# Nanobody edits against a streptococcal threonine/serine exporter-like protein

The target is the threonine/serine exporter-like N-terminal domain-containing protein from Streptococcus.

Target sequence: MEESRELNAVIDVIMLAGTILLKSGSEIHRVEDTMIRIAHSQGIVDCNVLAMPAAIFFSIENTNISRMKRVTSSSYNIEKVCDVNQISRQLVGAD

Starting nanobody, numbered sequentially along the chain: QVQLQESGGGLVQAGGSLRLSCAASRSALRPNSMNWYRQPPGMQRELVATITNDGSTDYADSVKGRFTISRDRARNTVYLQMNSLKPEDTGVYYCNAVVEFRLLGSGEDYWGQGTQVTVSS

Backbone model:
Amino acid sequence: MEESRELNAVIDVIMLAGTILLKSGSEIHRVEDTMIRIAHSQGIVDCNVLAMPAAIFFSIENTNISRMKRVTSSSYNIEKVCDVNQISRQLVGAD
Amino acid sequence: QVQLQESGGGLVQAGGSLRLSCAASRSALRPNSMNWYRQPPGMQRELVATITNDGSTDYADSVKGRFTISRDRARNTVYLQMNSLKPEDTGVYYCNAVVEFRLLGSGEDYWGQGTQVTVSS
Repeated sequence: MEESRELNAVIDVIMLAGTILLKSGSEIHRVEDTMIRIAHSQGIVDCNVLAMPAAIFFSIENTNISRMKRVTSSSYNIEKVCDVNQISRQLVGAD
Repeated sequence: QVQLQESGGGLVQAGGSLRLSCAASRSALRPNSMNWYRQPPGMQRELVATITNDGSTDYADSVKGRFTISRDRARNTVYLQMNSLKPEDTGVYYCNAVVEFRLLGSGEDYWGQGTQVTVSS
């Protein structure tokens, strides 16, 4: 009822994007905004994101769908951050 | 998941009108399109009308000019106004929601249970 294989894959991408940005030192609100924009572009309209220095939480309202990912310090190169930002812009602007 | 509930079906004489409603339950997923299908007795289900997120509509040739699909976004409800009904419009009418995940290039369909429309001569 709650999750399909396709929905899970989309959520995994959202969590990965947030993780990459957070590990790269992006501001918390930018991490949250990017994750929400990607979710909205995929039709997930009632979602919540809470980003913290060491963890990201994602949930979908009125469902039992939630994810938590512990984020440990590591370096990410600028290339990965650019890739996430580019994907986000393409998803928001596409139609 | 998206749950769909149709209503408004019934028995009507030829030339009459019915308005079908399809309410989407409280869902965090926004479909890319909402559709009405029908299944005449003993036949395959066929597409009747489509409304996309941008408000574009399309209709099967057999119903153009007689049927109108519309949406009330505030109520998460899609309607099918059926005018000038004919006996051949008889069948079970199904609401369908299509969710596409662009990141995947694939998606999911959701269906209601259907509502019977019977048009007598």

All structures and binding outcomes described here are computed predictions, not measurements.

Mutant 1. The edits A28L and R30Q fall in the nanobody's CDR1 loop. A28 and R30 form backbone hydrogen bonds with target V45 and G43, respectively, and R30 also rests against V45. The mutant is expected to be a weaker binder than the starting design, which is kept. No reliable pose emerges, and the two effects cannot be separated.

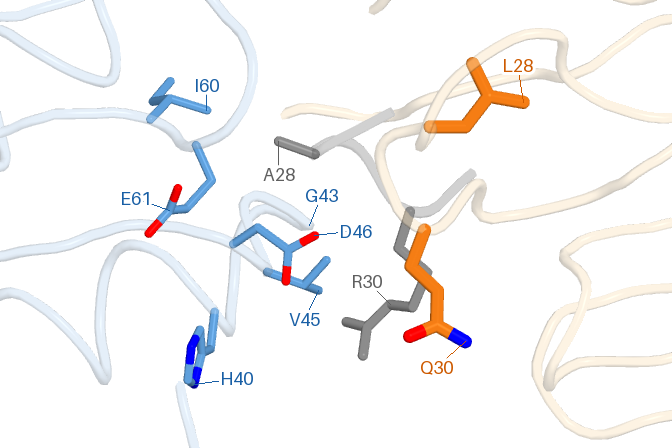
A28L and R30Q overlaid on the earlier pose near target G43, V45 and I60, with old side chains gray, new ones orange and target residues blue. Only one of the repeated predictions is pictured each time, with dashes for its possible hydrogen bonds; the text goes by what most predictions agree on, which may be fewer bonds.

Mutant 2. A28Y puts an aromatic ring on a nanobody residue that meets the target only through its backbone bond to V45. A stronger binder is expected, and this becomes the best design so far. Y28 keeps the bond and packs against target L7, I60, T63 and I65, although nanobody R30 loses its contact with V45. The ring probably covers a largely nonpolar patch that alanine cannot reach.

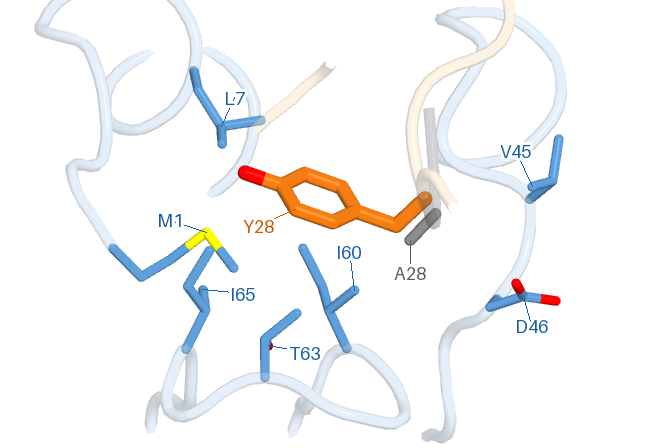
A28Y with target L7, V45, I60, T63 and I65.

Mutant 3. Y28D replaces that ring, which lies on target L7, I60, T63 and I65, with a short acid. The result is expected to be a far weaker binder, so tyrosine stays. The pose is uncertain, but a carboxylate would plausibly be costly to bury among these side chains.

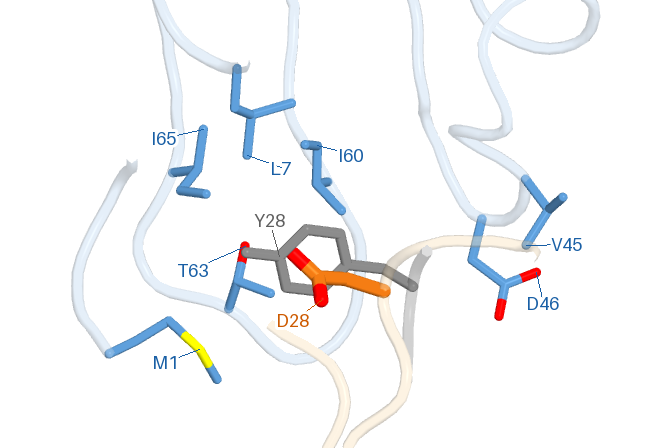
Y28D with target L7, V45, I60, T63 and I65.

Mutant 4. R102Q and L104I lie in the nanobody's CDR3 loop, where R102 hydrogen-bonds through its backbone to target Q42 and L104 sits on helical E6, A9 and V10. Together they are expected to make a stronger binder, and both are carried forward. Q102 and I104 keep the same partners, so the contacts explain little and neither edit can be credited alone.

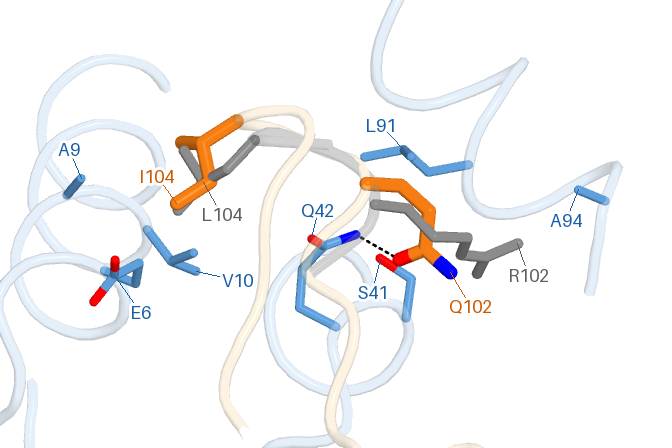
R102Q and L104I with target E6, A9, V10 and Q42.

Mutant 5. R30W changes an arginine that, in the best design so far, hydrogen-bonds to the backbone of target H40, pairs backbones with G43 and packs against it. This mutant is expected to be a weaker binder and is dropped. W30 keeps the G43 bond and leans on V45, but loses the bond to H40. Arginine's flexible reach and donor groups probably suit the exposed backbone near the end of this helix.

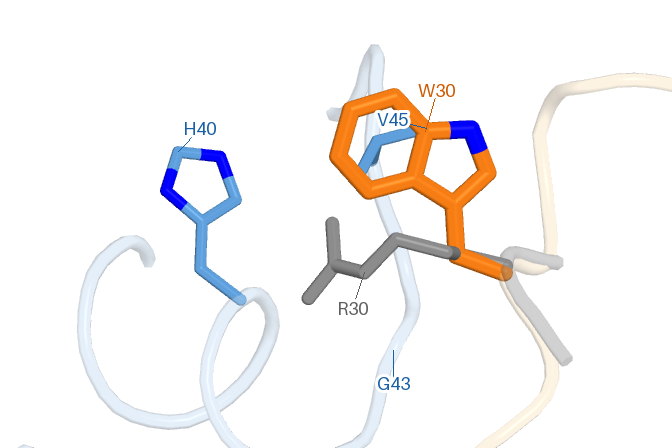
R30W with target H40, G43 and V45.

Mutant 6. S27E and Y28R add opposite charges to CDR1, where S27 grazes target V45 and Y28 covers L7, I60, T63 and I65. A far weaker binder is expected, and neither edit is kept. E27 finds no lasting partner. R28 retains the backbone bond and touches target M1, I60, N62 and T63, but leaves L7 and I65. Poorer nonpolar packing may contribute, though the edits are not separated.

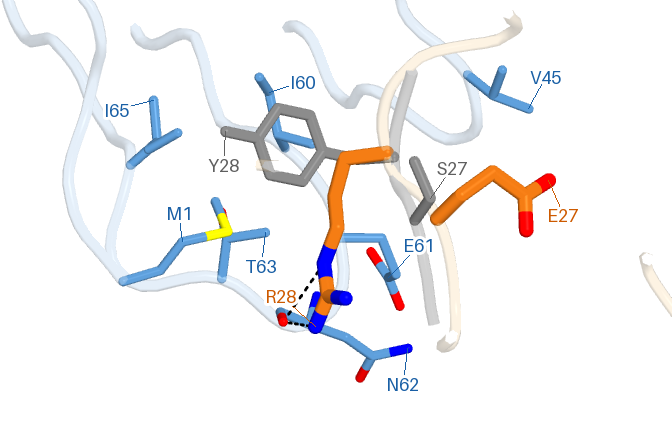
S27E and Y28R with target M1, V45, I60, N62, T63 and I65.

Mutant 7. S27I places a branched, nonpolar side chain where serine only brushes target V45. It is expected to give a stronger binder and joins the best design so far. I27 also just brushes V45, and nanobody Y28 loses its contact with L7. The contacts do not account for the gain, which might come from the shape of the loop.

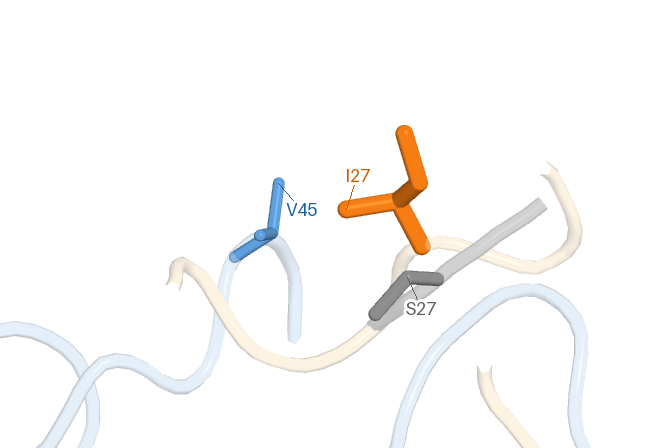
S27I with target V45.

Mutant 8. Y28S and L29M alter neighbors in CDR1, with Y28 lying on target I60, T63 and I65 and L29 on I44. The pair is expected to be a far weaker binder and is set aside. S28 retains only the backbone bond to V45, while M29 touches target L7, G43 and I44. Methionine's wider reach apparently cannot make up for the missing ring, although it may carry a cost of its own.

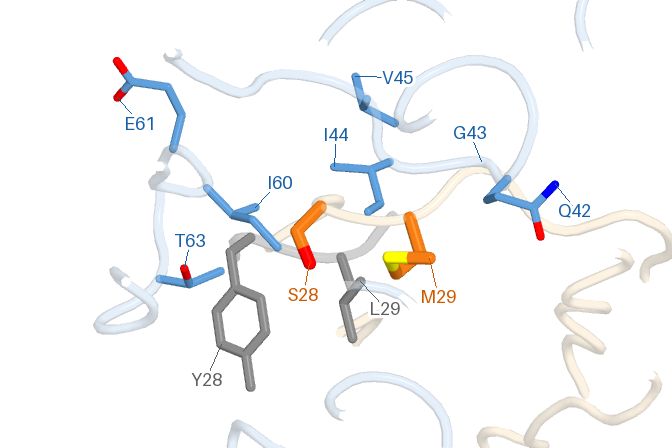
Y28S and L29M with target G43, I44, V45, I60 and T63.

Mutant 9. F101A and G107K are in CDR3, where F101 presses against target E6, L7 and V10, and G107 scarcely meets E6. The mutant is expected to bind far more weakly and is discarded. It has no dependable pose. Removing a ring from the helix surface is a likely cause, but the lysine could also disturb the loop.

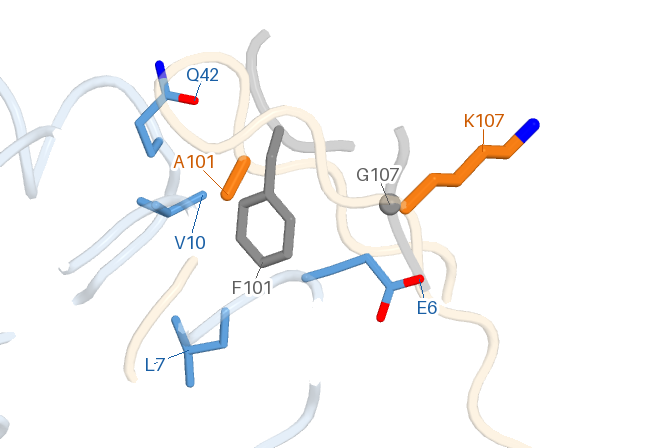
F101A and G107K overlaid on the earlier pose near target E6, L7 and V10.

Mutant 10. Y28L and L103F affect both loops. Nanobody Y28 covers target I60, T63 and I65, while L103 packs against V13 and Q42 and bonds to Q42 through its backbone. A far weaker binder is expected, so both original residues remain. The complex cannot be modelled with confidence. Leucine may fit the tyrosine's patch poorly, or phenylalanine may crowd the space between V13 and Q42.

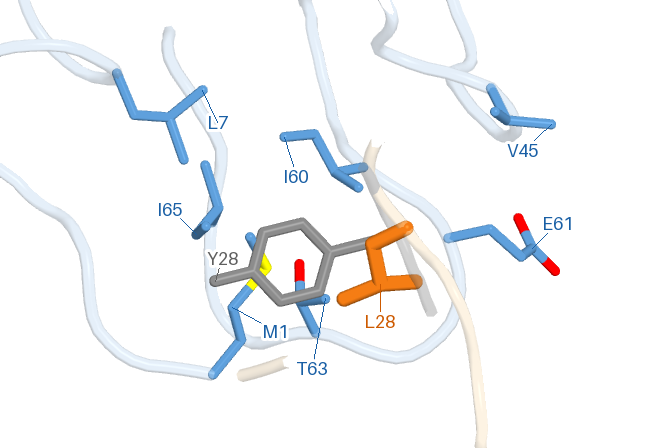
Y28L with target V45, I60, T63 and I65.

Mutant 11. Y28M exchanges the ring on target I60, T63 and I65 for a flexible, nonpolar chain. This too is expected to be a far weaker binder, and Y28 is retained. Yet M28 keeps all three contacts and the V45 bond, and adds target M1 and L7. The contacts alone do not explain the loss, which suggests that tyrosine's rigid shape or its hydroxyl matters beyond simple hydrophobicity.

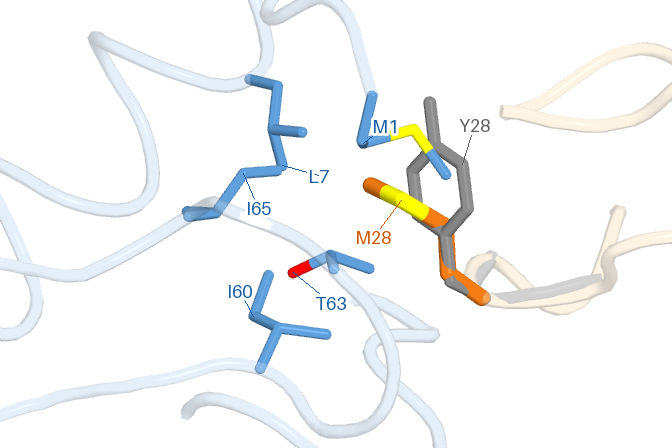
Y28M with target M1, L7, I60, T63 and I65, the old binder overlaid on the new pose.

Mutant 12. F101N and S106K introduce polar groups into CDR3, where F101 lies on target E6, L7 and V10 and S106 hardly touches E6. The expectation is a far weaker binder, and both edits are dropped. Again no trustworthy pose results. Asparagine would cover L7 and V10 poorly, but, as in mutant 9, an accompanying lysine clouds the cause.

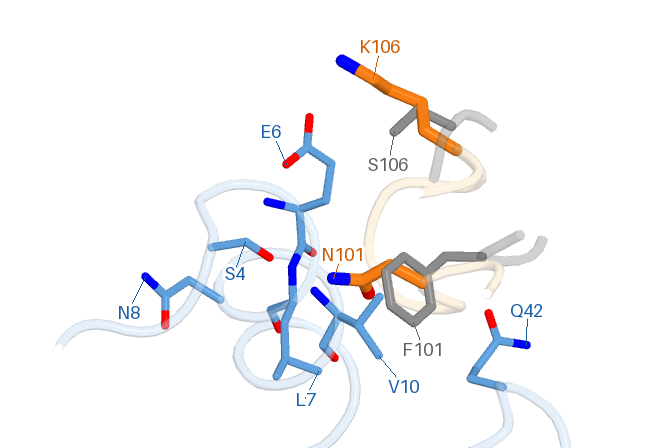
F101N and S106K overlaid on the earlier pose near target E6, L7 and V10.

Mutant 13. Y28V and S106V put valine in each loop, replacing the ring on target I60, T63 and I65 and the serine at the edge of E6. The mutant is expected to be a far weaker binder and is not kept. V28 holds the V45 bond but packs only against target M1 and T63. V106 now packs against E6, and nanobody Q1 gains contacts with target M1 and E2, while Q102 loses a hydrogen bond to Q42. These peripheral gains probably cannot offset uncovering I60 and I65.

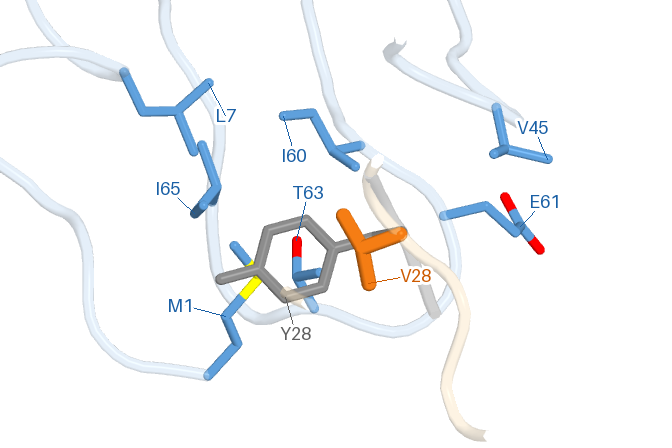
Y28V with target M1, V45, I60, T63 and I65.

Mutant 14. F101Y and E108D are conservative edits in CDR3. F101 lies on target E6, L7 and V10, and E108 hydrogen-bonds to target S4 while sitting near the like charge of E6. The combination is expected to be a stronger binder and becomes the best design so far. Y101 and D108 keep the same contacts, including the nearby like charge. The added hydroxyl or the shorter acid may refine the fit, but the contacts do not show which.

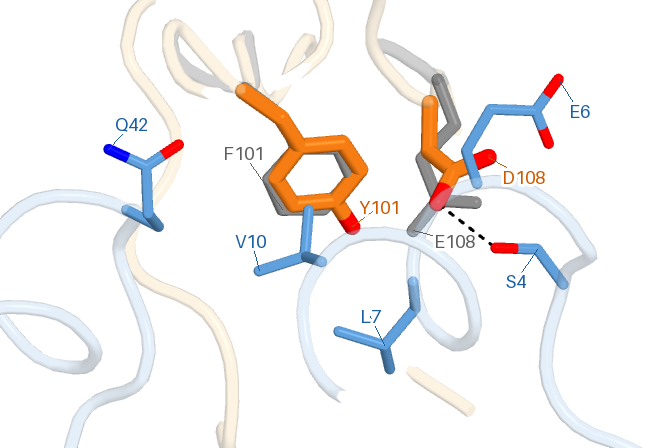
F101Y and E108D with target S4, E6, L7 and V10.

Mutant 15. I27S and R30I return to CDR1, where I27 grazes target V45 and R30 bonds to the backbones of H40 and G43. A far weaker binder is expected, and the edits are discarded. S27 still grazes V45, and nanobody Y28 regains L7. Like tryptophan before it, I30 keeps the G43 bond and packs against V45 but loses H40. That loss and the reversal of S27I probably both contribute.

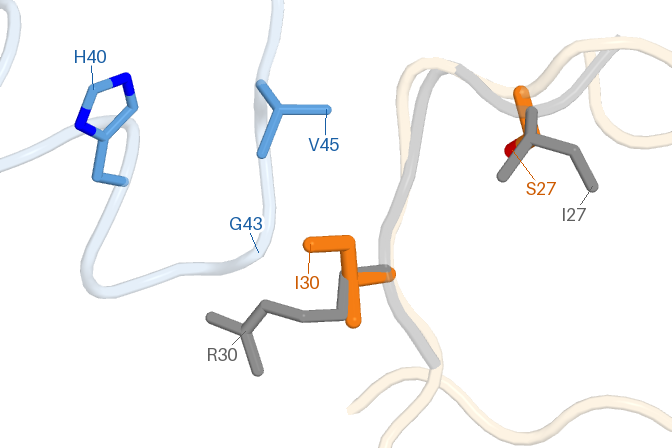
I27S and R30I with target H40, G43 and V45.

Mutant 16. R30I is paired with S56G in CDR2. Nanobody R30 bonds to target H40 and G43, whereas S56 has no steady partner. This mutant is expected to be a weaker binder and is set aside. I30 again trades the H40 bond for packing on V45, and G56 makes no lasting contact. The lost bond is the likelier cause, though glycine could act indirectly. The milder drop than in mutant 15 is consistent with a benefit from I27.

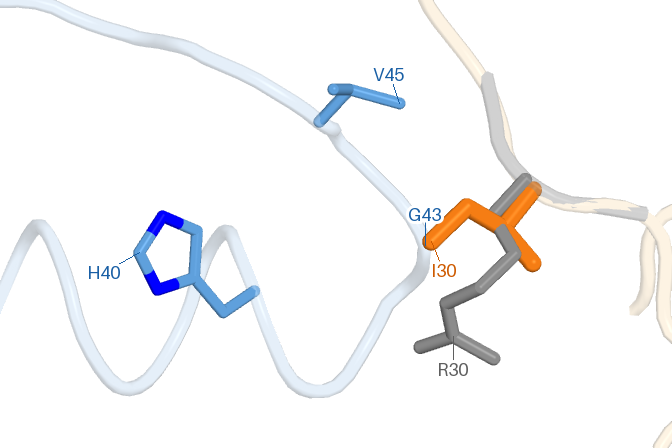
R30I with target H40, G43 and V45.

Mutant 17. Y101D substitutes an acid for the CDR3 ring on target E6, L7 and V10. The mutant is expected to be a far weaker binder, so Y101 stays. No convincing pose is found. Aspartate probably both uncovers the nonpolar helix surface and brings negative charge close to E6.

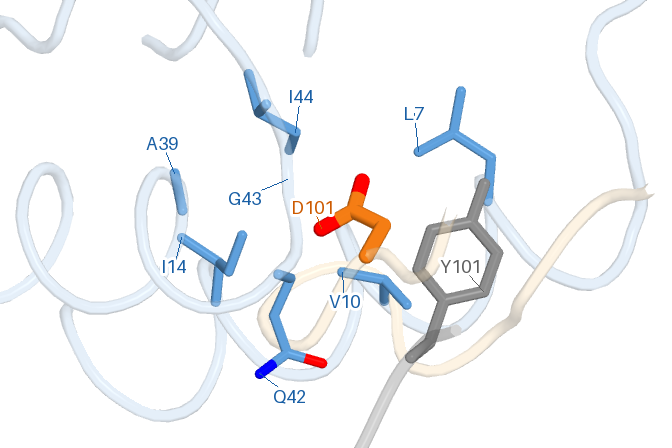
Y101D overlaid on the earlier pose near target L7, V10, Q42 and I44.

The best design overall is mutant 14, which carries S27I, A28Y, F101Y, R102Q, L104I and E108D. It has a confidently modelled interface and is expected to be a far stronger binder than the starting nanobody.

Final sequence: QVQLQESGGGLVQAGGSLRLSCAASRIYLRPNSMNWYRQPPGMQRELVATITNDGSTDYADSVKGRFTISRDRARNTVYLQMNSLKPEDTGVYYCNAVVEYQLIGSGDDYWGQGTQVTVSS

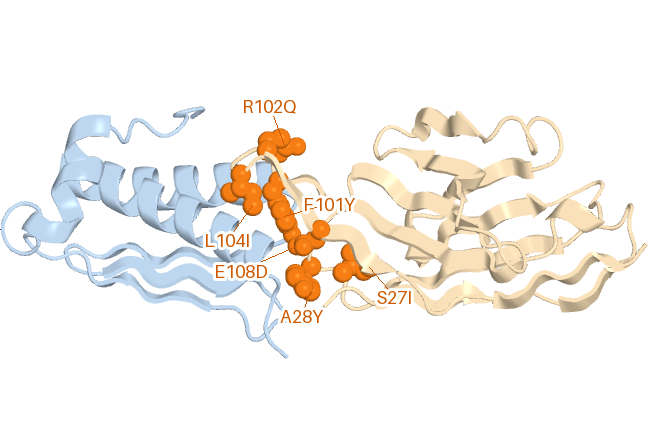
The final complex, with the target pale blue, the nanobody pale orange and side chains that differ from the start shown as orange spheres.

Against this target, the predictions favor an aromatic anchor in each of two nanobody loops. In CDR1, tyrosine at 28 covers target I60, T63 and I65, while backbone bonds from 28 and 30 hold the target loop at V45 and G43. L29 packs against target L7 and I44, and arginine at 30 reaches the H40 backbone. Isoleucine is favored over serine at 27 despite little direct contact.

In CDR3, the predictions favor tyrosine or phenylalanine at 101, lying on target E6, L7 and V10. Nonpolar L103 and I104 extend the packing to target V13 and A9, Q102 and L103 hydrogen-bond to Q42, and D108 bonds to S4. The edits at 102 and 104, like those at 101 and 108, are supported only as pairs.

The predictions disfavor removing either ring, above all for an acid, and replacing R30 with a nonpolar residue. Even methionine at 28, which touches more target residues than tyrosine, is expected to bind far more weakly.